# Fitting a minibinder to a DinB superfamily protein

A tyrosine stood out on the surface of the target, a DinB superfamily protein from Bacillales, offering both a ring to pack against and a hydroxyl for hydrogen bonding. Beside it ran a helix bearing methionines among polar residues, with a phenylalanine on a loop at the far end. The structures and binding effects described here were computed rather than measured, and could be mistaken.

Target sequence: MVNLIKQQFTRTREGVMKALEGVSPEMADVIPVGFNNHIRWQVGHVLYAGELYLFPGKGTLPAEYANFFDTGSKPREWKEGVPSLETLLAELKEQHVRIHDIPDEAFAEKLSKPLMELETFGEIAAMIADHEAMHLGQIQSLKRVVQARVSNPR

Starting binder: MDDEERERQRRRLRRIFRRLLDALRRLRRAVDNGDEEGIAELFEITDTLWDYFFAALRDELPDLYPDRRRRR

Predicted starting complex, target first:
């Protein structure tokens, strides 16, 4: 049986790597006027959410990533120690390997109680895959906005 | 959980997904039209919908997701 959830993670993770082609560290740190975050934050947020919700109790990321990348965090308020885009992309690739190493039967494990009709860990993982796909779309949108401003400087 | 509660929760999840799909289509149109203010607004709308889902995971499944770091 093909694991459709793992296939979706493969598509979104490959999509992120593709979207970052031609994105310099400087571009990744641009917060366009009217926006609240940037591409480097987006990559860290995908990584952080995947770690938190797919690897509960087994996470390997530094605890301070919550301060940098959780929902509601703001790159404008970042202090020292925020990982580079290069570091985040490497960690995203490593996490992708770990996602594929999750045994397929783990996705059928029942939750202690149903939540909004989700009954298994696999159904949570499918929601996380959808969350990543949404953020891939946000990365692609940020890239176009930043590129348009560079190509047509006012 | 009885059948009525399960059906009510199913409808709630479908509404969240329907709103997310609508927001994604609107985002694509805003990008195609160069509507940067609309793009930024749709980022916030979609992030709010996902935050609702994640908060429910943490609040209702503490055995799987103990929330030791989240204060708000």
């Amino acid at each position: 049986m093909v694991n459709l959830i793992k296939q979706q993670f493969t598509r979104t993770r490959e999509g992120v790597m593709k979207a970052l082609e031609g994105v310099s560290p400087e571009m990744a740190d641009v917060i366009p006027v009217g926006f609240n975050n940037h591409i480097r934050w987006q990559v860290g947020h995908v990584l952080y959410a995947g770690e938190l919700y797919l690897f509960p109790g087994k996470g390997t990321l530094p605890a301070e990533y919550a301060n940098f990348f959780d929902t509601g965090s703001k790159p404008r308020e970042w202090k020292e120690g925020v990982p580079s885009l290069e570091t985040l992309l490497a960690e995203l690739k490593e996490q992708h390997v770990r996602i594929h190493d999750i045994p397929d039967e783990a996705f059928a494990e029942k939750l202690s109680k149903p939540l909004m009709e989700l009954e298994t860990f696999g159904e949570i993982a499918a929601m996380i895959a959808d969350h990543e796909a949404m953020h891939l779309g946000q990365i692609q949108s940020l890239k176009r906005v930043v590129q348009a401003r560079v190509s047509n400087p006012r | 959980m009885d059948d009525e509660e399960r059906e009510r929760q199913r409808r709630r999840l479908r509404r969240i997904f329907r709103r997310l799909l609508d927001a994604l289509r609107r985002l694509r149109r805003a990008v195609d039209n160069g509507d940067e203010e609309g793009i930024a607004e749709l980022f916030e709308i979609t992030d709010t919908l996902w935050d609702y889902f994640f908060a429910a995971l943490r609040d209702e499944l503490p055995d799987l997701y103990p929330d030791r770091r989240r204060r708000r």

The 72-residue binder laid two helices and a trailing loop across this surface. Each round made replacements in the parent sequence, meaning the best design up to that point.

## Round 1: Phe54→Lys/Leu61→Met

Phe54→Lys/Leu61→Met was predicted to be a large regression from the parent sequence. Binder Phe54, on helix 2, had nestled against target Tyr53, Ile128 and His131, and loop residue Leu61 against target Leu111 and Leu115. The variant could not be placed reliably, so its contacts were unknown. Burying a charge in the ring's place was a plausible cause, though the replacements were not separated.

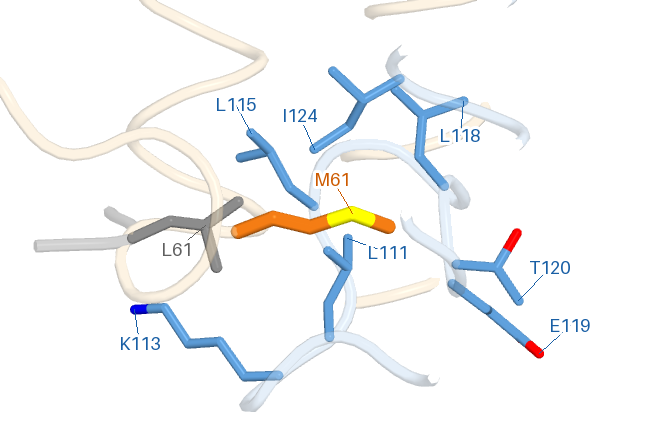
Leu61→Met, with the variant laid onto the earlier pose, showing the old side chain in gray, the new in orange, and target residues including Leu111 and Leu115 in blue. Each close-up shows one of several predicted models, with close polar atoms joined by dashes; the description keeps to bonds found in a majority of the models.

## Round 2: Val31→Thr

For Val31→Thr, the prediction was enhanced binding. Late in helix 1, the valine had rested against target Ser141 and Arg144. Threonine kept that packing and added a hydrogen bond to Ser141, while the binder backbone at Thr31 and Asp32 bonded to Arg144. Binder Leu27 also settled against target Gly137 and Gln138. A hydroxyl on a valine-shaped side chain apparently suited this polar patch, and Thr31 was carried forward.

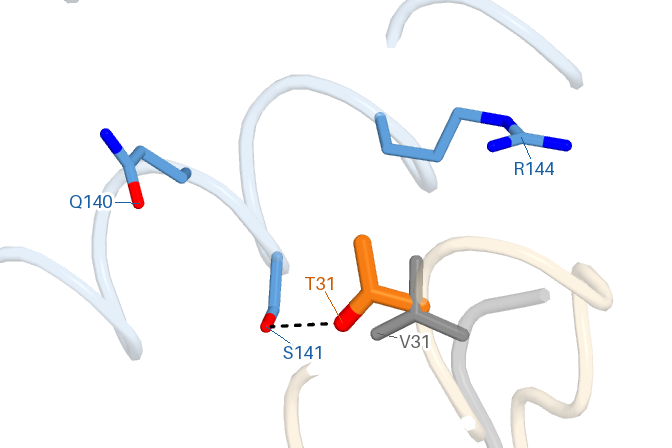
Val31→Thr beside target Gln140, Ser141 and Arg144.

## Round 3: Asp47→Glu/Tyr65→Phe

The model suggested that Asp47→Glu/Tyr65→Phe left affinity far lower than before. Asp47, on binder helix 2, had hydrogen-bonded to target Gln138; the longer glutamate only grazed it and Trp41. In the binder loop, Tyr65 had leaned on target Tyr53, whereas phenylalanine lay against Pro56. Either the acid's extra reach or the missing hydroxyl could have been responsible, and neither replacement was kept.

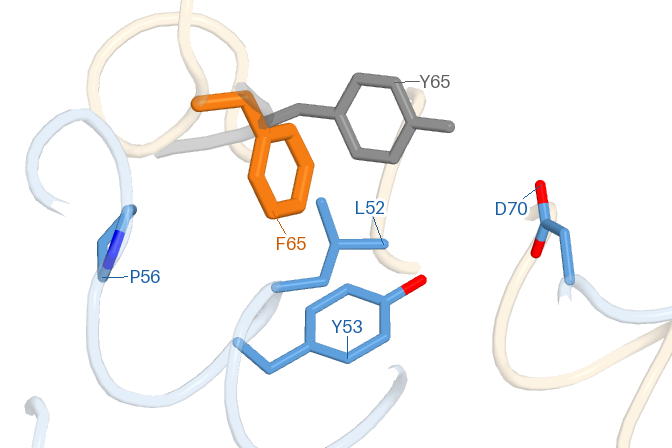
Tyr65→Phe near target Leu52, Tyr53, Pro56 and Asp70.

## Round 4: Glu4→Ala

With Glu4→Ala, the design was expected to bind just like the parent sequence. Neither side chain, near the start of helix 1, held any lasting contact with the target, which probably explained why the charge was dispensable. Glu4 stayed.

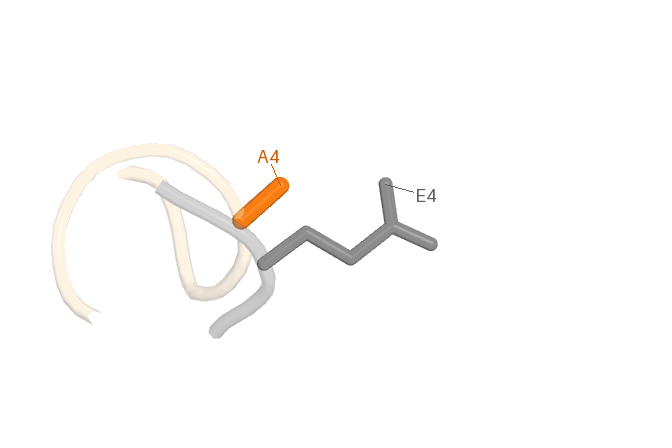
Glu4→Ala, with no target residue near enough to draw.

## Round 5: Gln9→Ala

Gln9→Ala brought no appreciable predicted change from the parent sequence. On helix 1, glutamine had only brushed target Met116, and alanine packed against it. A methyl group seemed to offer about as much as the longer polar chain, and the replacement was not adopted.

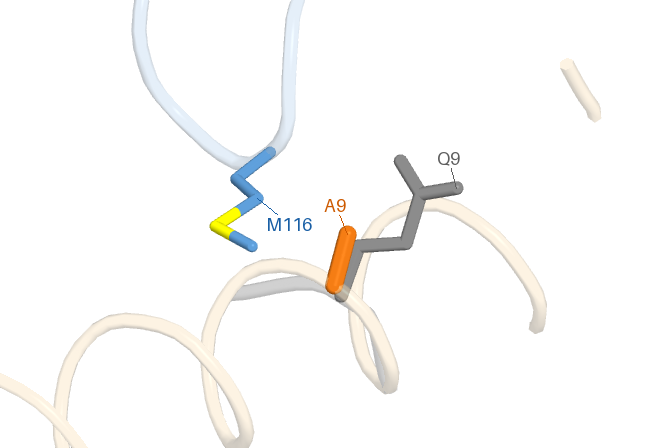
Gln9→Ala beside target Met116.

## Round 6: Ile16→Val/Ala40→Leu

The computed verdict on Ile16→Val/Ala40→Leu was that it did little to binding. Shortening binder Ile16 on helix 1 removed a marginal touch on target Met116. On helix 2, Leu40 reached target Gly34 as well as Phe35, which alanine already met, but binder Glu44 lost its hydrogen bond to target Asn36. Small gains and losses may have cancelled, and the parent sequence stood.

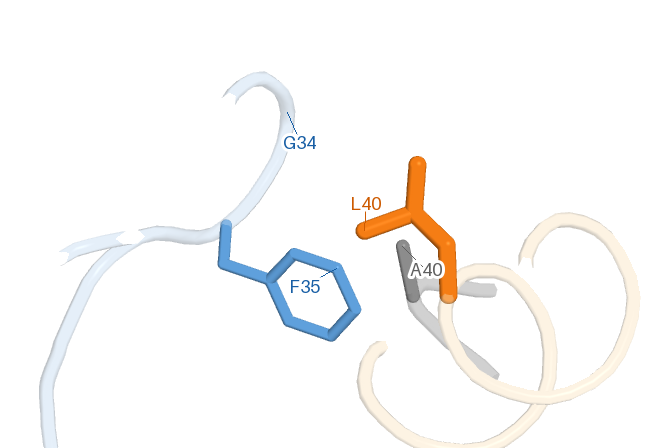
Ala40→Leu beside target Gly34 and Phe35.

## Round 7: Leu13→Phe

Modelling put affinity higher after Leu13→Phe. This helix 1 leucine had contacted target Met116 and Leu118; the ring instead spanned Met116 and Met127. Nearby, binder Arg14 gained packing against target Glu117, and binder Phe17 against target Asp130. Aromatic rings often sit well against methionine, which may have helped in this particular setting. Phe13 joined the parent sequence.

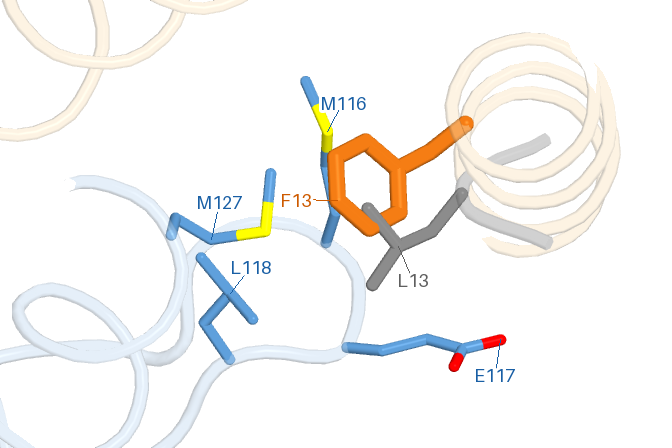
Leu13→Phe among target Met116, Glu117, Leu118 and Met127.

## Round 8: Leu61→Thr

As for Leu61→Thr, the design was predicted to bind more loosely. The binder's loop leucine had covered target Leu111 and Leu115, but threonine scarcely reached Leu111 and Lys113. It was probably too short and polar for this greasy patch, and Leu61 was retained.

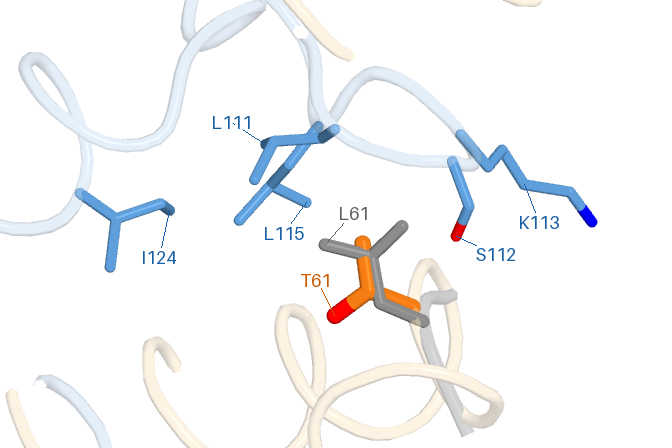
Leu61→Thr near target Leu111, Lys113 and Leu115.

## Round 9: Asn33→Gln

Asn33→Gln came out level with the parent sequence in predicted binding. At the end of helix 1, asparagine had no stable partner, and glutamine merely skimmed target Arg144. The extra methylene apparently bought nothing useful and was not kept.

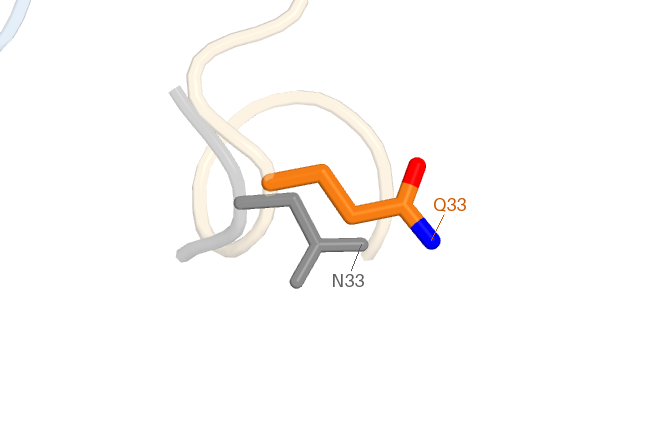
Asn33→Gln, with no target residue close enough to show.

## Round 10: Thr46→Gly/Tyr65→Glu

For Thr46→Gly/Tyr65→Glu, the prediction was reduced binding. Binder Thr46 had packed against target Met134 and hydrogen-bonded to Gln138; glycine kept only a faint touch on Met134 and may also have loosened helix 2. Binder Tyr65 had bonded to the backbone of target Tyr53 and lain against Tyr53, Pro56 and Ile124, whereas glutamate found no steady partner. Either loss could have mattered, and the pair was dropped.

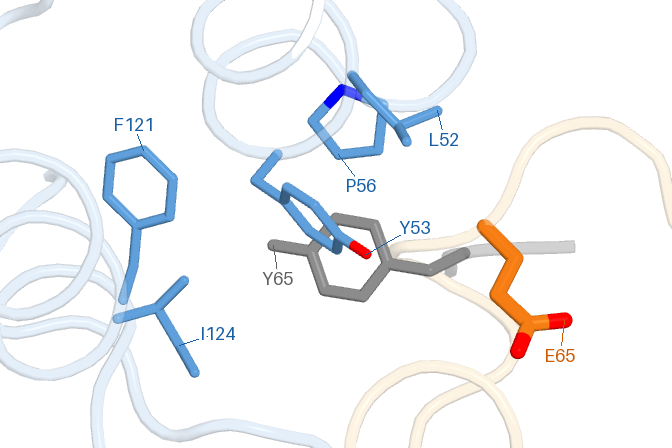
Tyr65→Glu near target Tyr53, Pro56 and Ile124.

## Round 11: Phe17→Arg/Asp67→Pro

The model suggested that Phe17→Arg/Asp67→Pro raised affinity. On helix 1, Phe17 had rested against target Met127 and Asp130. Arginine preserved the methionine contact and formed a salt bridge with the aspartate. Binder position 67 had no steady target contact before or after. The charge pair was the likelier explanation, although proline might have stiffened the loop. Both were carried forward.

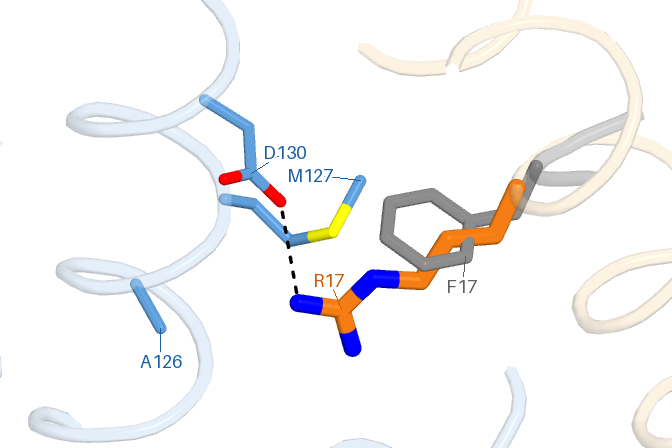
Phe17→Arg beside target Ala126, Met127 and Asp130.

## Round 12: Phe13→Ala/Phe53→Leu

With Phe13→Ala/Phe53→Leu, the design was expected to bind about as tightly as the parent sequence. Both binder rings had touched target Met116, Leu118 and Met127, with Phe13 also reaching Glu117. Ala13 kept only Met116, and Leu53 only Met127. Given round 7, this tolerance was surprising. New packing elsewhere, including binder Phe54 on target Met127 and binder Trp50 on target Met134, may have compensated. Both phenylalanines stayed.

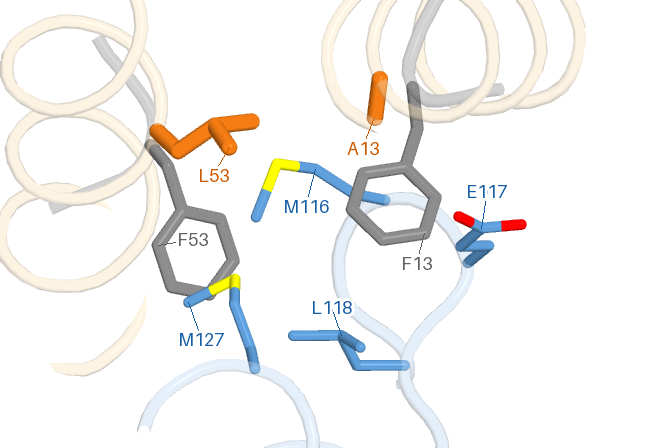
Phe13→Ala/Phe53→Leu among target Met116, Glu117, Leu118 and Met127.

## Round 13: Ala40→Ile

Ala40→Ile made essentially no predicted difference. Like leucine earlier, isoleucine on helix 2 added target Gly34 to the existing contact with Phe35. Extra bulk against this target loop seemed to earn little, and alanine remained.

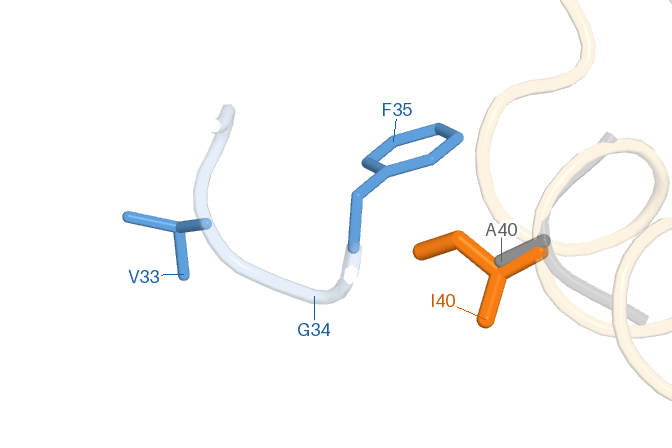
Ala40→Ile beside target Val33, Gly34 and Phe35.

## Round 14: Trp50→Phe

The computed verdict on Trp50→Phe was weaker binding. From the middle of helix 2, tryptophan had covered target Met127, Asp130 and His131. Phenylalanine held Asp130 and His131 but traded Met127 for Met134, while binder Ile39 and Asp51 lost target Ser141 and Thr71, respectively. The broader indole probably seated the whole helix better, and it was retained.

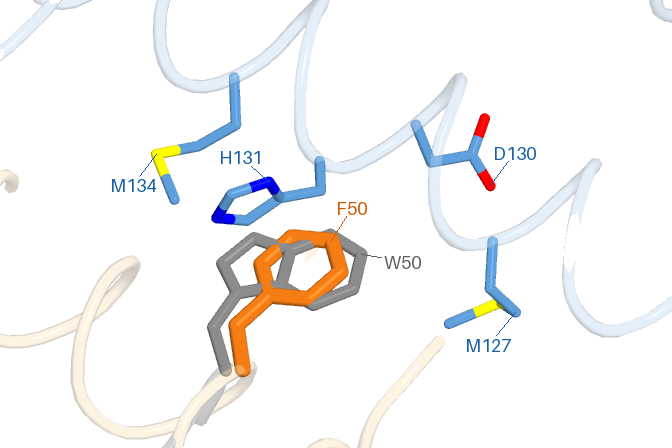
Trp50→Phe against target Met127, Asp130, His131 and Met134.

## Round 15: Leu57→Ala

Modelling left affinity about where it was after Leu57→Ala. The helix 2 leucine had packed against target Tyr53, Leu115 and Ile124, and alanine only grazed Tyr53 and Leu115. Neighbours may have taken up the slack, since binder Phe53 reached target Leu115 and binder Arg58 switched from packing to hydrogen bonding with target Tyr53. The parent sequence was unchanged.

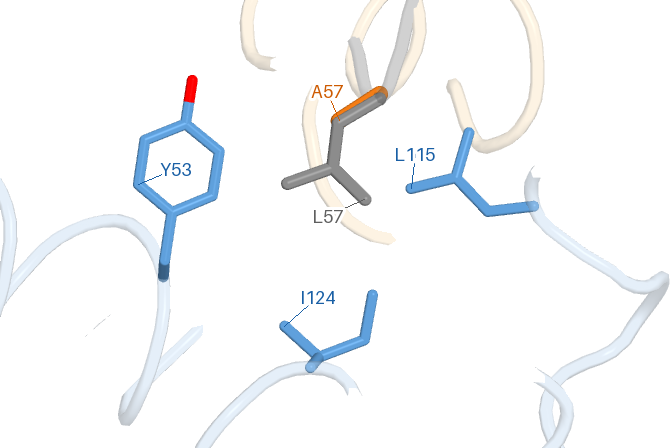
Leu57→Ala near target Tyr53, Leu115 and Ile124.

## Round 16: Asp59→Ala

As for Asp59→Ala, predicted binding matched the parent sequence. This position late in helix 2 did not steadily engage the target with either side chain, so there was presumably little to lose. Asp59 stayed.

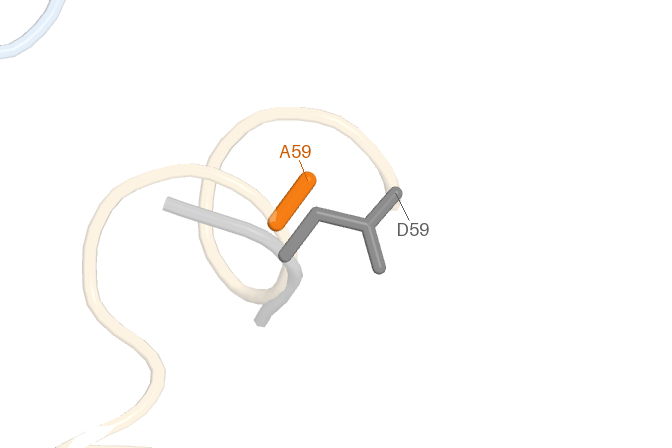
Asp59→Ala, with no target residue within drawing range.

## Round 17: Leu64→Trp

Leu64→Trp was a predicted regression from the parent sequence. In the binder loop, tryptophan kept leucine's contact with target Pro56 and added Ile124, but binder Leu61 came away from target Leu111. The bulky ring may have displaced its neighbour, echoing the loosened packing of round 8. Leu64 was retained.

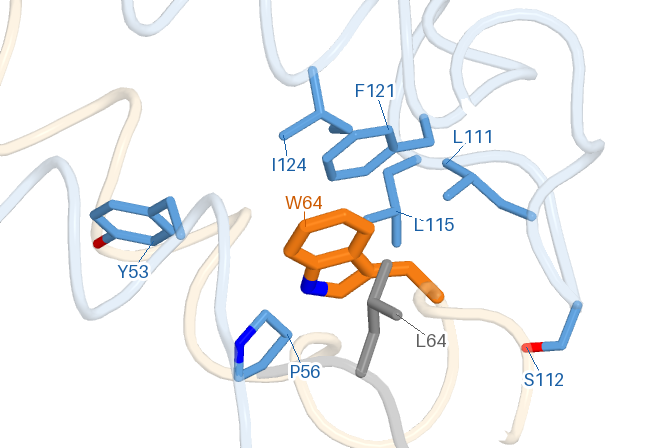
Leu64→Trp, with the old binder laid onto the new pose, near target Pro56, Leu111 and Ile124.

## Round 18: Thr46→Ser/Arg58→His

For Thr46→Ser/Arg58→His, both on helix 2, the prediction was enhanced binding. Serine preserved threonine's packing against target Met134 and its hydrogen bond to Gln138. Histidine gave up arginine's salt bridge with target Asp70, but kept the packing against Tyr53 and added a hydrogen bond to it. Binder Gln9, Leu24 and Trp50 also gained target Met116, Ala133 and Met134, respectively. The smaller side chains may have allowed closer seating, though neither could be credited alone. Both were kept.

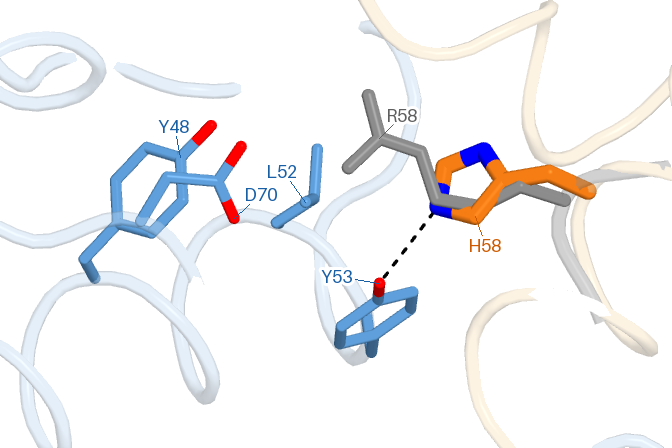
Arg58→His near target Tyr48, Leu52, Tyr53 and Asp70.

## The resulting design and the target's preferences

The best design carried Leu13→Phe/Phe17→Arg/Val31→Thr/Thr46→Ser/Arg58→His/Asp67→Pro. It was predicted to bind far better than the starting binder, with a confidently modelled interface.

Final sequence: MDDEERERQRRRFRRIRRRLLDALRRLRRATDNGDEEGIAELFEISDTLWDYFFAALHDELPDLYPPRRRRR

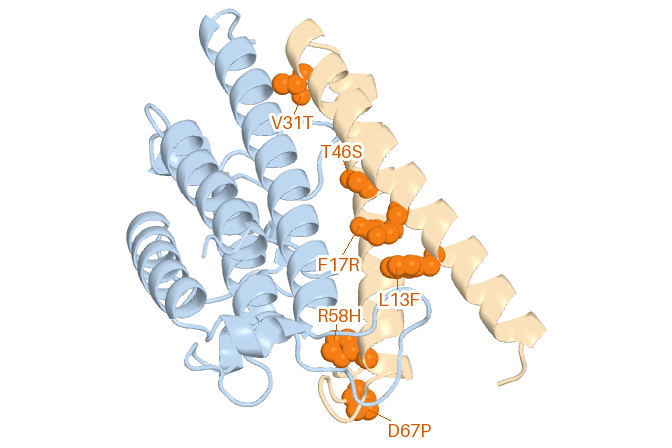
The whole final complex, with the target pale blue, the binder pale orange and side chains that differ from the start as orange spheres.

The predictions favored a hydrophobic core on binder helix 2 and the following loop: tryptophan at 50 over target Met127 and His131, leucine at 61 against target Leu111, and probably phenylalanine at 54 beside target Tyr53. Binder Phe43 lay against target Phe35 but was never varied. Phenylalanine outdid leucine at binder position 13, although alanine was tolerated there alongside Leu53.

Around that core, the predictions favored polar side chains matched to their partners, most clearly binder Thr31 with target Ser141. Paired replacements gave less direct support to arginine at 17 facing target Asp130, a small hydroxyl at 46 and aspartate at 47 facing target Gln138, and histidine at 58 and tyrosine at 65 around target Tyr53.

They argued against a smaller ring at binder position 50, a short polar residue at 61 and a bulky ring at 64, and, less certainly, against charges at 54 or 65, glycine at 46 and a longer acid at 47. The replacements tried at 4, 9, 16, 33, 40, 57 and 59 left predicted binding much the same, even where they added contact with the target.